The binder covers a patch of helices, strands and loops on a DUF4440 domain-containing protein from Flavobacterium, where hydrophobic side chains lie among polar and charged ones. The binder is a 126-residue nanobody, numbered sequentially along its chain, as is the target. None of these binders has been made or tested; structures and binding effects alike are predictions.

Target sequence: MKKLFLFAVLFASSASFAQDSASPEKIVEWFFSGLNQKTPAIMRPLLLNESVNFDTLMYINGEPKVVSRGATDFLNEFSNIPQSIKLEERISNVIVRNYGQTADVHMDYEFYVNDTLQHSGRNYFFLVAVDGQWKIAHTYDTRKSAK

Starting nanobody: QVQLVESGGGLVQAGGSLRLSCAVSGRTSDVAENGWFRQAPGKEREFVAGIILKYGLTYVADSAKGRFTISRDNAKNSVYLQMDSLKPEDTALYYCAAAVEANIFLVSGPEVYNYWGQGTQVTVSS

Predicted complex (target, then binder):
């Protein structure tokens, strides 16, 4: 009877730890929270490593270009943004696909600066499971082109 | 149909100051973002400072932080780079650039700028 009671307590503790494991969507939500707070220390642990690329399809002079930044360069951009400037990613139409060892999360976004719409598009996050934790392995976004 | 003309370069002693100016002309209402870049001999062009005009949001490269300040005079359609505490490693050709879209996470990327000036030389002697 005492062994069964001890196992029941351990099972409840294990269930609590499993409930703390973040889903792919939660990892992406935390990433946007770190972005909105301009806090690399929040975002950096969510990335697989410093080689993660941040790619953007945009149009320059009417021509499509893919602009790439590594994780270090992307995160360093925030050191140049004053805390008085409000940044906000507003997301919608979220799609999550989990394949066990990989996942994708993509959504529509609108990016606001000081409550004014800057641009919009679609964000794509590719994640991998490493040691029971989801990590962002690649991001891609597309910007709605005006021209 | 945006033209950029830099001025204010020259020779200065280490520890000195210069103010670079960039006169913006043509379809100036199309400009959303200005940047300053520099290129030393044998090196790639590098970001120095940028400004997103609508919000007055400014960026300064780590190598220039605390020493350089970018600003805009909307009435004169001019962009400035105030350079203080100059060092010999600041010696370069300085370029003004303009983009027609604001690129808040891509300000340091030269590929997002649509128009470029011809550059002004800054030489810092030891």
């Amino acid at each position: 009877m005492k062994k069964l009671f001890l196992f029941a307590v351990l099972f409840a503790s294990s269930a609590s730890f499993a409930q703390d494991s973040a889903s792919p969507e939660k990892i992406v939500e935390w990433f946007f929270s770190g972005l909105n707070q301009k806090t690399p220390a929040i975002m950096r642990p969510l990335l697989l490593n410093e080689s993660v690329n941040f790619d953007t399809l945009m149009y320059i002079n009417g021509e499509p270009k893919v602009v790439s930044r590594g994780a270090t360069d992307f995160l360093n951009e925030f050191s140049n943004i004053p805390q008085s400037i409000k940044l906000e990613e507003r997301i919608s139409n979220v799609i999550v696909r989990n394949y066990g060892q990989t996942a994708d999360v993509h959504m529509d976004y609108e990016f606001y600066v000081n409550d004014t719409l800057q641009h919009s598009g679609r964000n794509y996050f590719f994640l991998v499971a490493v040691d029971g934790q989801w990590k962002i392995a690649h991001t891609y976004d597309t910007r709605k082109s005006a021209k | 149909q945006v033209q950029l003309v830099e001025s204010g370069g020259g020779l200065v002693q280490a520890g000195g100051s210069l103010r670079l100016s960039c006169a913006v002309s043509g379809r100036t209402s199309d400009v959303a973002e200005n940047g300053w870049f520099r290129q030393a001999p044998g090196k790639e062009r590098e970001f120095v400072a940028g400004i997103i005009l609508k919000y007055g949001l400014t960026y300064v490269a780590d190598s220039a932080k605390g020493r350089f300040t970018i600003s805009r005079d909307n009435a004169k359609n001019s962009v400035y780079l105030q350079m203080d505490s100059l060092k010999p490693e600041d010696t370069a050709l300085y370029y003004c650039a303009a983009a027609v879209e604001a690129n808040i996470f891509l300000v340091s990327g030269p590929e997002v700028y649509n128009y470029w000036g011809q550059g002004t030389q800054v030489t810092v002697s030891s």

Each mutant is built on, and compared with, the best design so far, called the incumbent. Mutations are always in the binder.

## Mutant 1

Q: How does p.Ile104Phe, in CDR3, look for binding?

A: Very promising: predicted binding improves greatly, and this becomes the incumbent. Isoleucine packs against the target's Phe111 alone. Phenylalanine also reaches the target's Val113 and Gln118, while its backbone hydrogen-bonds to Arg143. The broad ring probably fills space that isoleucine leaves empty.

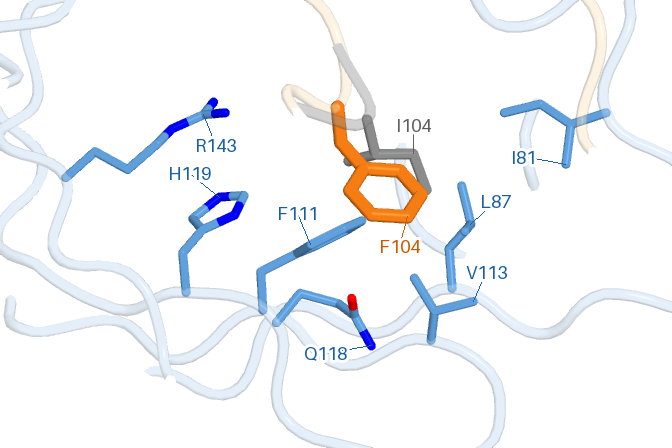
The p.Ile104Phe site near target Phe111, Val113, Gln118 and Arg143, with the old side chain gray, the new one orange and target residues blue. Only one of the repeated predictions is pictured each time, with dashes for its possible hydrogen bonds; some don't hold up in repeat predictions, and the text doesn't count them.

## Mutant 2

Q: Does p.Tyr59Asn + p.Leu106Tyr, in CDR2 and CDR3, reduce binding to the target?

A: Yes, it is predicted to, so the incumbent stays. Position 59 trades packing against the target's Glu77 for a hydrogen bond to it. Tyr106 gains the target's Val67 and Arg69 and a hydrogen bond to Thr56, but gives up leucine's Arg143 contact and backbone bond to Glu77. The binder's Phe104 also loses its backbone bond. Either mutation could be responsible.

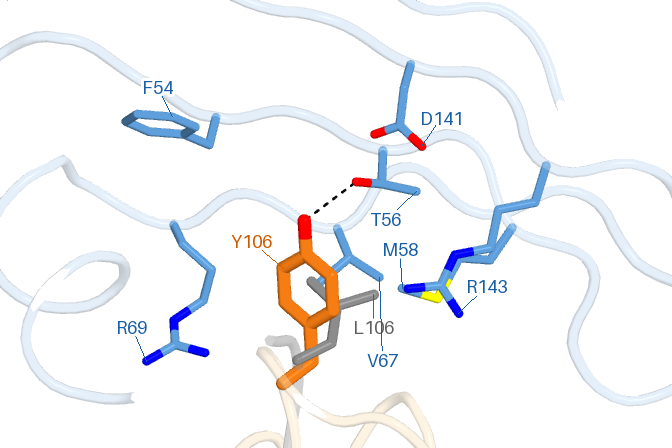
The p.Leu106Tyr site with target Thr56, Met58, Val67, Arg69 and Arg143.

## Mutant 3

Q: Would the CDR3 variant p.Phe105Tyr outcompete the incumbent for the target?

A: No, it is expected to lose. Both rings sit against the target's Phe74, Phe78 and Phe111. Tyrosine adds a hydrogen bond to the target's Glu89 but loses contact with Glu77, and several CDR2 contacts lapse. Burying a hydroxyl among these aromatic rings may cost more than the new bond repays.

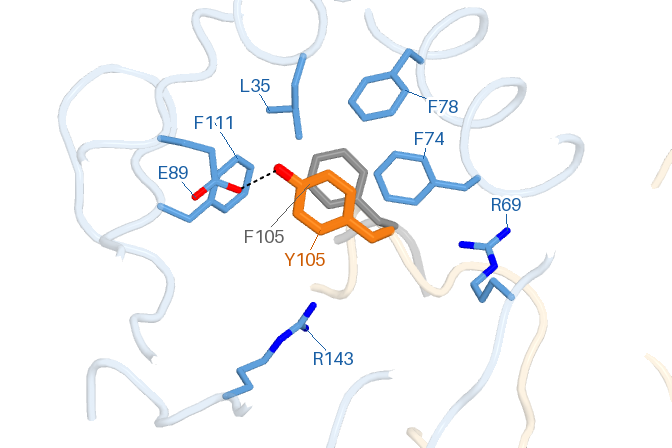
The p.Phe105Tyr site with target Phe74, Phe78, Glu89 and Phe111.

## Mutant 4

Q: After p.Thr58Val, in CDR2, does the binder attach better than before?

A: No, it is modelled to attach about as before, and the incumbent stays. Threonine and the similarly shaped valine both only graze the target's Asn80, so the hydroxyl seems to matter little.

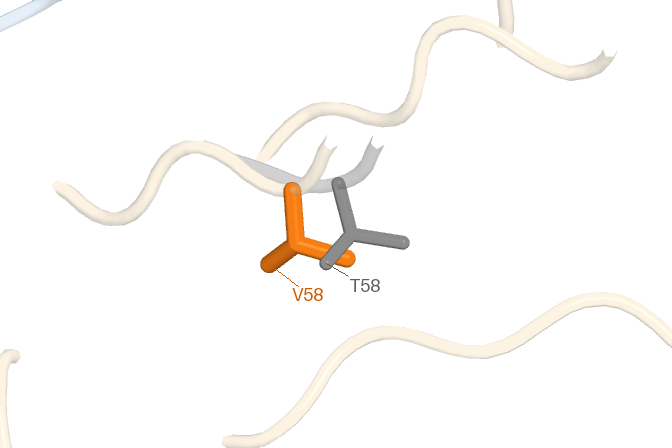
The p.Thr58Val site, with no target residue near enough to draw.

## Mutant 5

Q: Weaker or stronger: the binder with p.Tyr55Leu + p.Val100Leu + p.Phe104Asn?

A: Much weaker, by prediction, and the binder shifts on the target. In CDR2, Leu55 packs against the target's Val113 and Thr116 but lacks tyrosine's hydrogen bonds to Gln118 and the Val113 backbone. In CDR3, Leu100 loses valine's backbone bond to the target's Lys147, and Asn104 keeps none of phenylalanine's contacts. Removing two rings from this face is a likely cause, though no mutation is isolated.

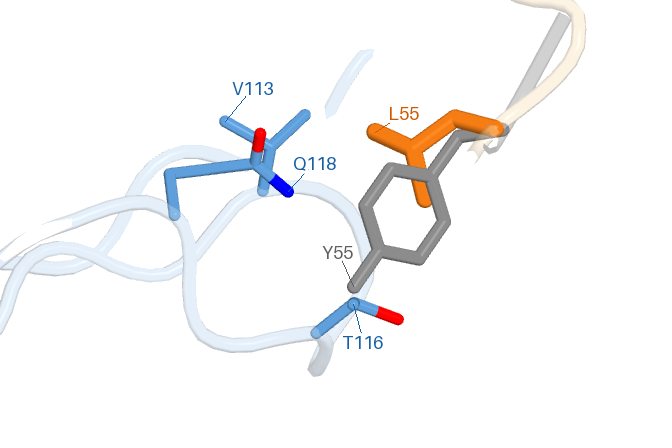
The p.Tyr55Leu site with target Val113, Thr116 and Gln118, the old binder overlaid on the new pose.

## Mutant 6

Q: How does p.Val100Gln, in CDR3, measure up against the incumbent?

A: It probably matches it in predicted binding and is not adopted. The backbone bond to the target's Lys147 disappears, and glutamine merely brushes Asn61. That bond apparently contributes little.

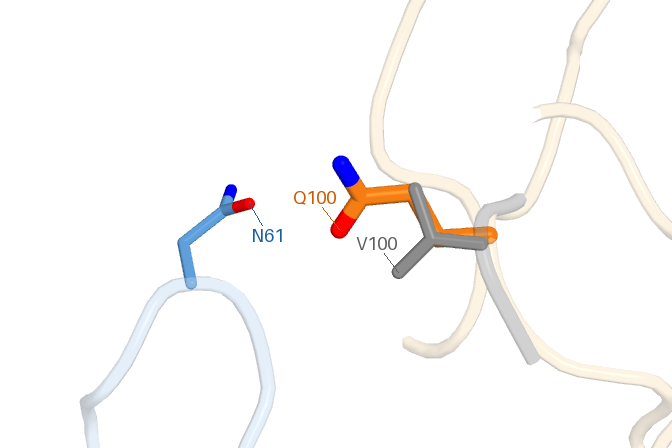
The p.Val100Gln site with target Asn61.

## Mutant 7

Q: How does p.Tyr55Asp + p.Leu106Asn + p.Asn114Asp look for binding?

A: Very poor: predicted binding deteriorates sharply. In the incumbent, Tyr55 engages the target's Val113 and Gln118, Leu106 lies against Thr56, Met58 and Arg143, and CDR3's Asn114 hydrogen-bonds to Asn61. The mutant cannot be placed reliably, so its contacts are unknown. Making two packing residues small and polar plausibly removes too much hydrophobic surface.

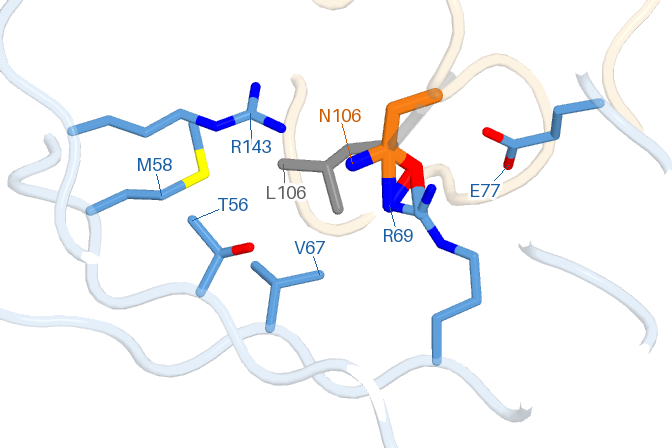
The p.Leu106Asn site with target Thr56, Met58, Glu77 and Arg143.

## Mutant 8

Q: Does p.Asn103Thr + p.Gly109Gln, both in CDR3, reduce binding?

A: No, it increases predicted binding, and both mutations enter the incumbent. Position 103 stays at the fringe of the target's Arg143. Where glycine only skims the target's Arg69, Gln109 has a side chain to lay against Val67. The binder's Glu101 and Val107 gain contacts, while its Leu106 and Glu111 lose some. The new packing at 109 may explain the gain, but neither mutation is tried alone.

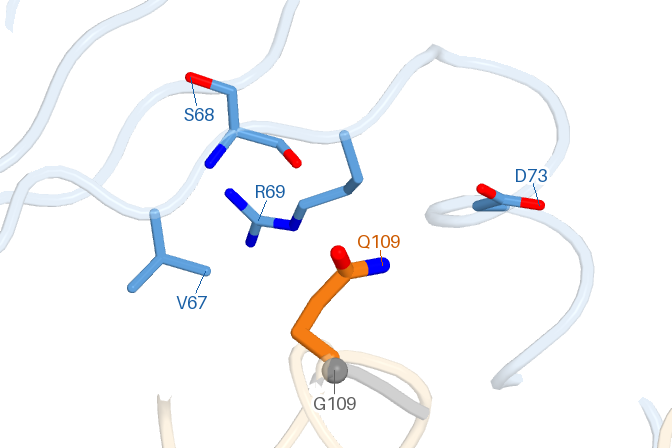
The p.Gly109Gln site with target Val67, Ser68, Arg69 and Asp73.

## Mutant 9

Q: Would p.Leu57Trp + p.Ala102Ser + p.Val107Met outcompete the incumbent?

A: Yes, it is expected to, and all three mutations carry forward. In CDR2, Leu57 rests on the target's Ile81 and Pro82. Tryptophan packs against Ile81 and Leu87 and hydrogen-bonds to the Glu77 backbone, something leucine's side chain cannot do. The binder's Tyr59 gains the target's Asp73 and Asn76. In CDR3, Ser102 makes no lasting contact, and Met107 packs against the target's Glu77 without valine's backbone bond. This mutant alone cannot apportion the credit.

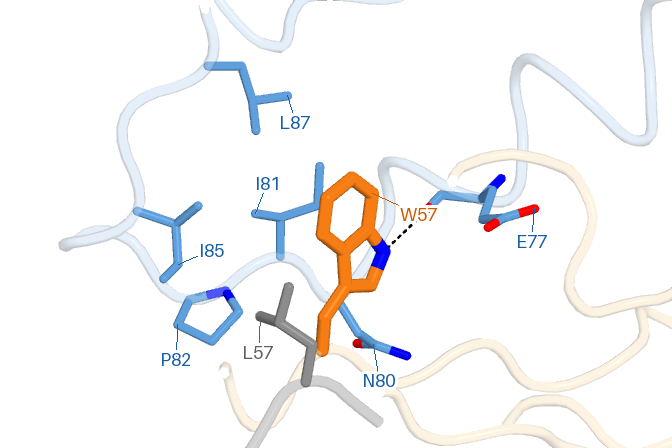
The p.Leu57Trp site with target Glu77, Ile81, Pro82 and Leu87.

## Mutant 10

Q: After p.Phe105Met + p.Leu106Ala + p.Asn114Thr, does the binder attach better?

A: No, it is modelled to attach less well. Met105 still meets the target's Phe74, Phe78 and Phe111, but no longer packs against Leu35 or Glu77. Ala106 keeps its backbone bond to the target's Glu77 yet loses all of leucine's packing, and Thr114 drops the hydrogen bond to Asn61. Together, these CDR3 changes seem to leave the interface underfilled.

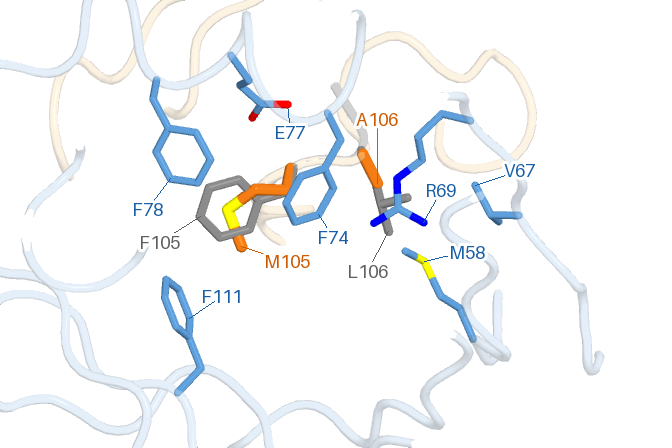
The p.Phe105Met and p.Leu106Ala sites with target Met58, Val67, Phe74, Phe78 and Phe111.

## Mutant 11

Q: Weaker or stronger: the binder with p.Tyr55His + p.Tyr59Phe, both in CDR2?

A: Weaker, by prediction, with a shifted pose. His55 packs against the target's Thr116 in place of Ile85 and Val113, and loses the Gln118 hydrogen bond. Phe59, lacking the hydroxyl to bond with the target's Asp73, moves to Asn80, Ile81, Pro82 and Ile85. The binder's Trp57 is displaced too. One or both tyrosines may hold this loop in position.

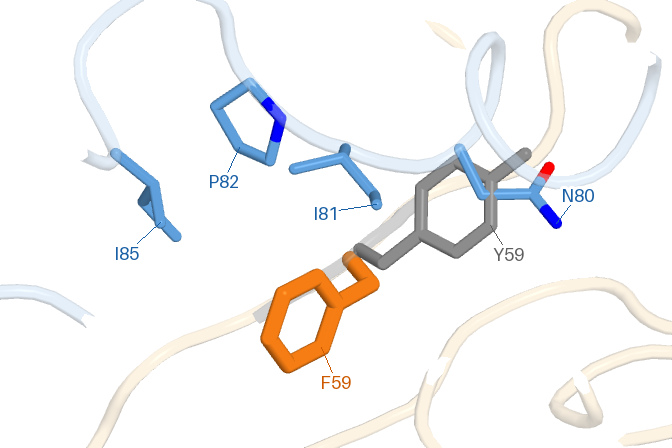
The p.Tyr59Phe site with target Asn80, Ile81, Pro82 and Ile85, the old binder overlaid on the new pose.

## Mutant 12

Q: How does p.Glu33Gln + p.Trp57Leu + p.Glu101Asp compare with the incumbent?

A: It probably underperforms it in predicted binding. Position 33, in CDR1, has no stable target contact either way, and Asp101 in CDR3 gains a hydrogen bond to the target's Ser145. Leu57 settles on the target's Ile81, Pro82 and Ile85, losing Leu87 and the Glu77 backbone bond, while the binder's Tyr59 lets go of Asp73. The CDR2 losses look the likelier cause.

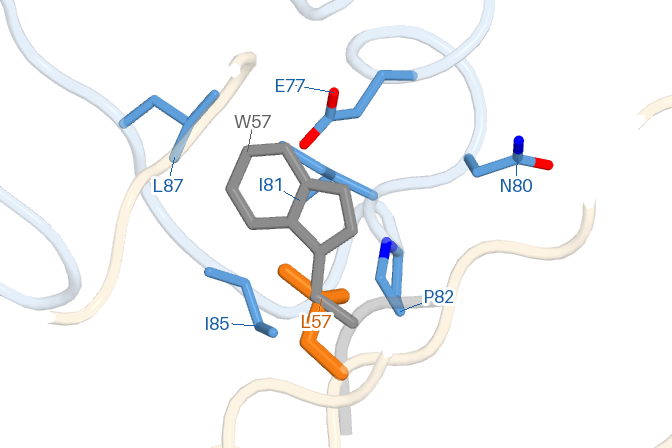
The p.Trp57Leu site in the triple mutant, with target Glu77, Ile81, Ile85 and Leu87.

## Mutant 13

Q: How does p.Trp57Leu alone look for binding?

A: Poor: predicted binding deteriorates. Leucine again misses the target's Leu87 and Glu77 backbone, and the binder's Tyr59 again leaves Asp73. This mutation is enough to account for the previous loss, and it suggests that tryptophan contributes to the gain in mutant 9.

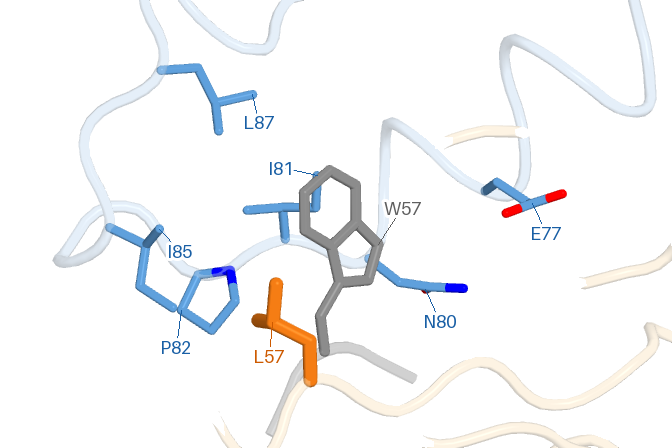
The p.Trp57Leu site with target Glu77, Ile81, Pro82, Ile85 and Leu87.

## Mutant 14

Q: Does p.Met107Glu, in CDR3, reduce binding?

A: Yes, predicted binding falls steeply. Methionine packs against the target's Glu77, whereas glutamate puts a second negative charge beside it. Repulsion is the likely cause, and the disturbance spreads: the binder's Trp57 loses its hold on the target's Leu87 and Glu77 backbone.

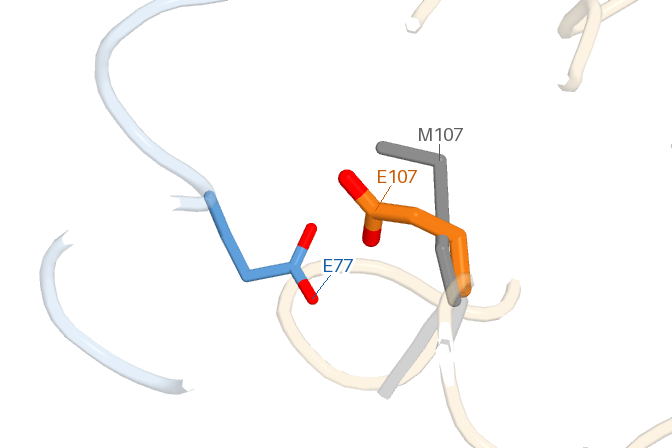
The p.Met107Glu site with target Glu77.

## Mutant 15

Q: Would p.Tyr55Asp + p.Phe105Leu + p.Leu106Ala outcompete the incumbent?

A: No, it is expected to lose by a wide margin. Asp55 hardly reaches the target's Val113 and has no bond to Gln118. Leu105 keeps the target's Phe74 and Phe78 but loses Leu35 and Phe111, and Ala106 packs against Arg69 only. The backbone bonds at 105 and 106 survive, which suggests that they cannot make up for lost side-chain contacts.

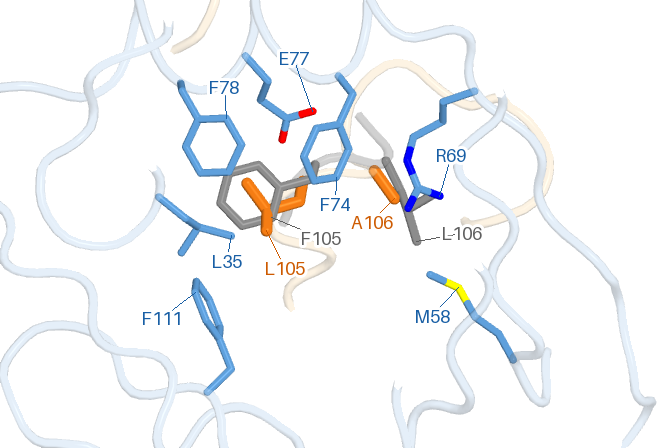
The p.Phe105Leu and p.Leu106Ala sites with target Leu35, Arg69, Phe74, Phe78 and Phe111.

## Mutant 16

Q: After p.Trp57Ile + p.Gln109Ser + p.Asn114Asp, does the binder attach better?

A: No, it is modelled to attach far less well. Ile57 packs against the target's Ile81 and Ile85 but misses Leu87 and the Glu77 backbone. The shorter Ser109 scarcely meets the target's Val67 and Arg69, where glutamine packs, and Asp114 loses the hydrogen bond to Asn61. All three sites give something up.

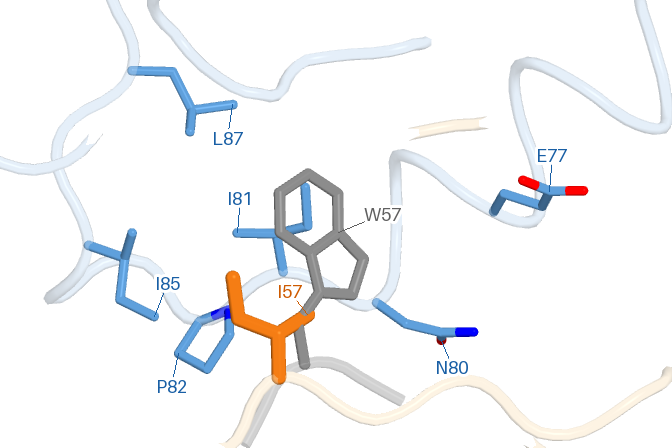
The p.Trp57Ile site in the triple mutant, with target Glu77, Ile81, Ile85 and Leu87.

## Mutant 17

Q: Weaker or stronger: the binder with p.Trp57Ile alone?

A: Weaker, by prediction, so the incumbent stays. Like leucine, isoleucine lacks tryptophan's reach to the target's Leu87 and its bond to the Glu77 backbone, and the binder's Tyr59 loses Asp73. The drop is smaller than in mutant 16, implying an added cost there from p.Gln109Ser, p.Asn114Asp or both.

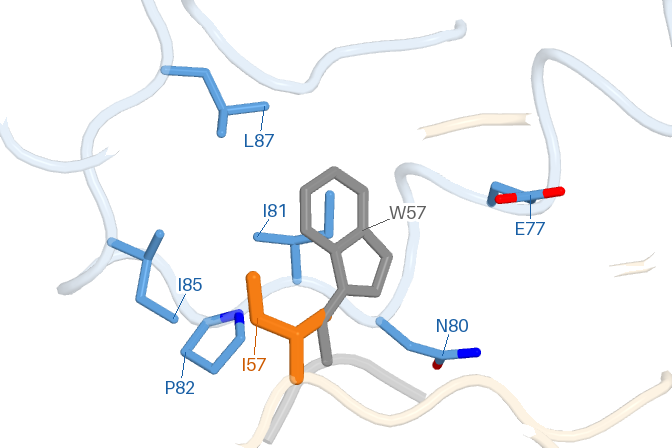
The p.Trp57Ile site with target Glu77, Ile81, Ile85 and Leu87.

## The final design

The best design is mutant 9, carrying p.Leu57Trp + p.Ala102Ser + p.Asn103Thr + p.Ile104Phe + p.Val107Met + p.Gly109Gln. It is predicted to bind far better than the starting nanobody, and its interface is modelled with confidence.

Final sequence: QVQLVESGGGLVQAGGSLRLSCAVSGRTSDVAENGWFRQAPGKEREFVAGIILKYGWTYVADSAKGRFTISRDNAKNSVYLQMDSLKPEDTALYYCAAAVESTFFLMSQPEVYNYWGQGTQVTVSS

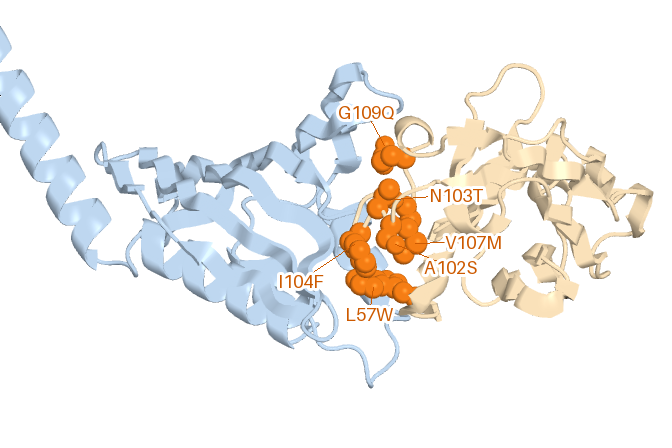
The final complex, with the target pale blue, the binder pale orange and the side chains that differ from the start as orange spheres.

## What this target wants

The predictions favor large hydrophobic side chains at the center of CDR3. The binder's Phe104 covers the target's Phe111, Val113 and Gln118, and its Phe105 sits among Leu35, Phe74, Phe78 and Phe111, where even an added hydroxyl is unfavorable. In CDR2, tryptophan at 57 does better than leucine or isoleucine, probably because it both reaches the target's Leu87 and bonds to the Glu77 backbone.

With less certainty, since these positions change only in combinations, the predictions favor the binder's Tyr55 for bonding to the target's Gln118, Tyr59 for Asp73, Leu106 for packing across Thr56, Met58 and Val67, Gln109 for Val67 and Arg69, and Asn114 for Asn61. Binder positions 58 and 100 each tolerate the single substitution tried.

They argue against a negative charge at binder position 107, beside the target's Glu77, and against replacing the main packing residues with smaller or more polar ones. A new hydrogen bond is no guarantee of better predicted binding when packing is lost along the way.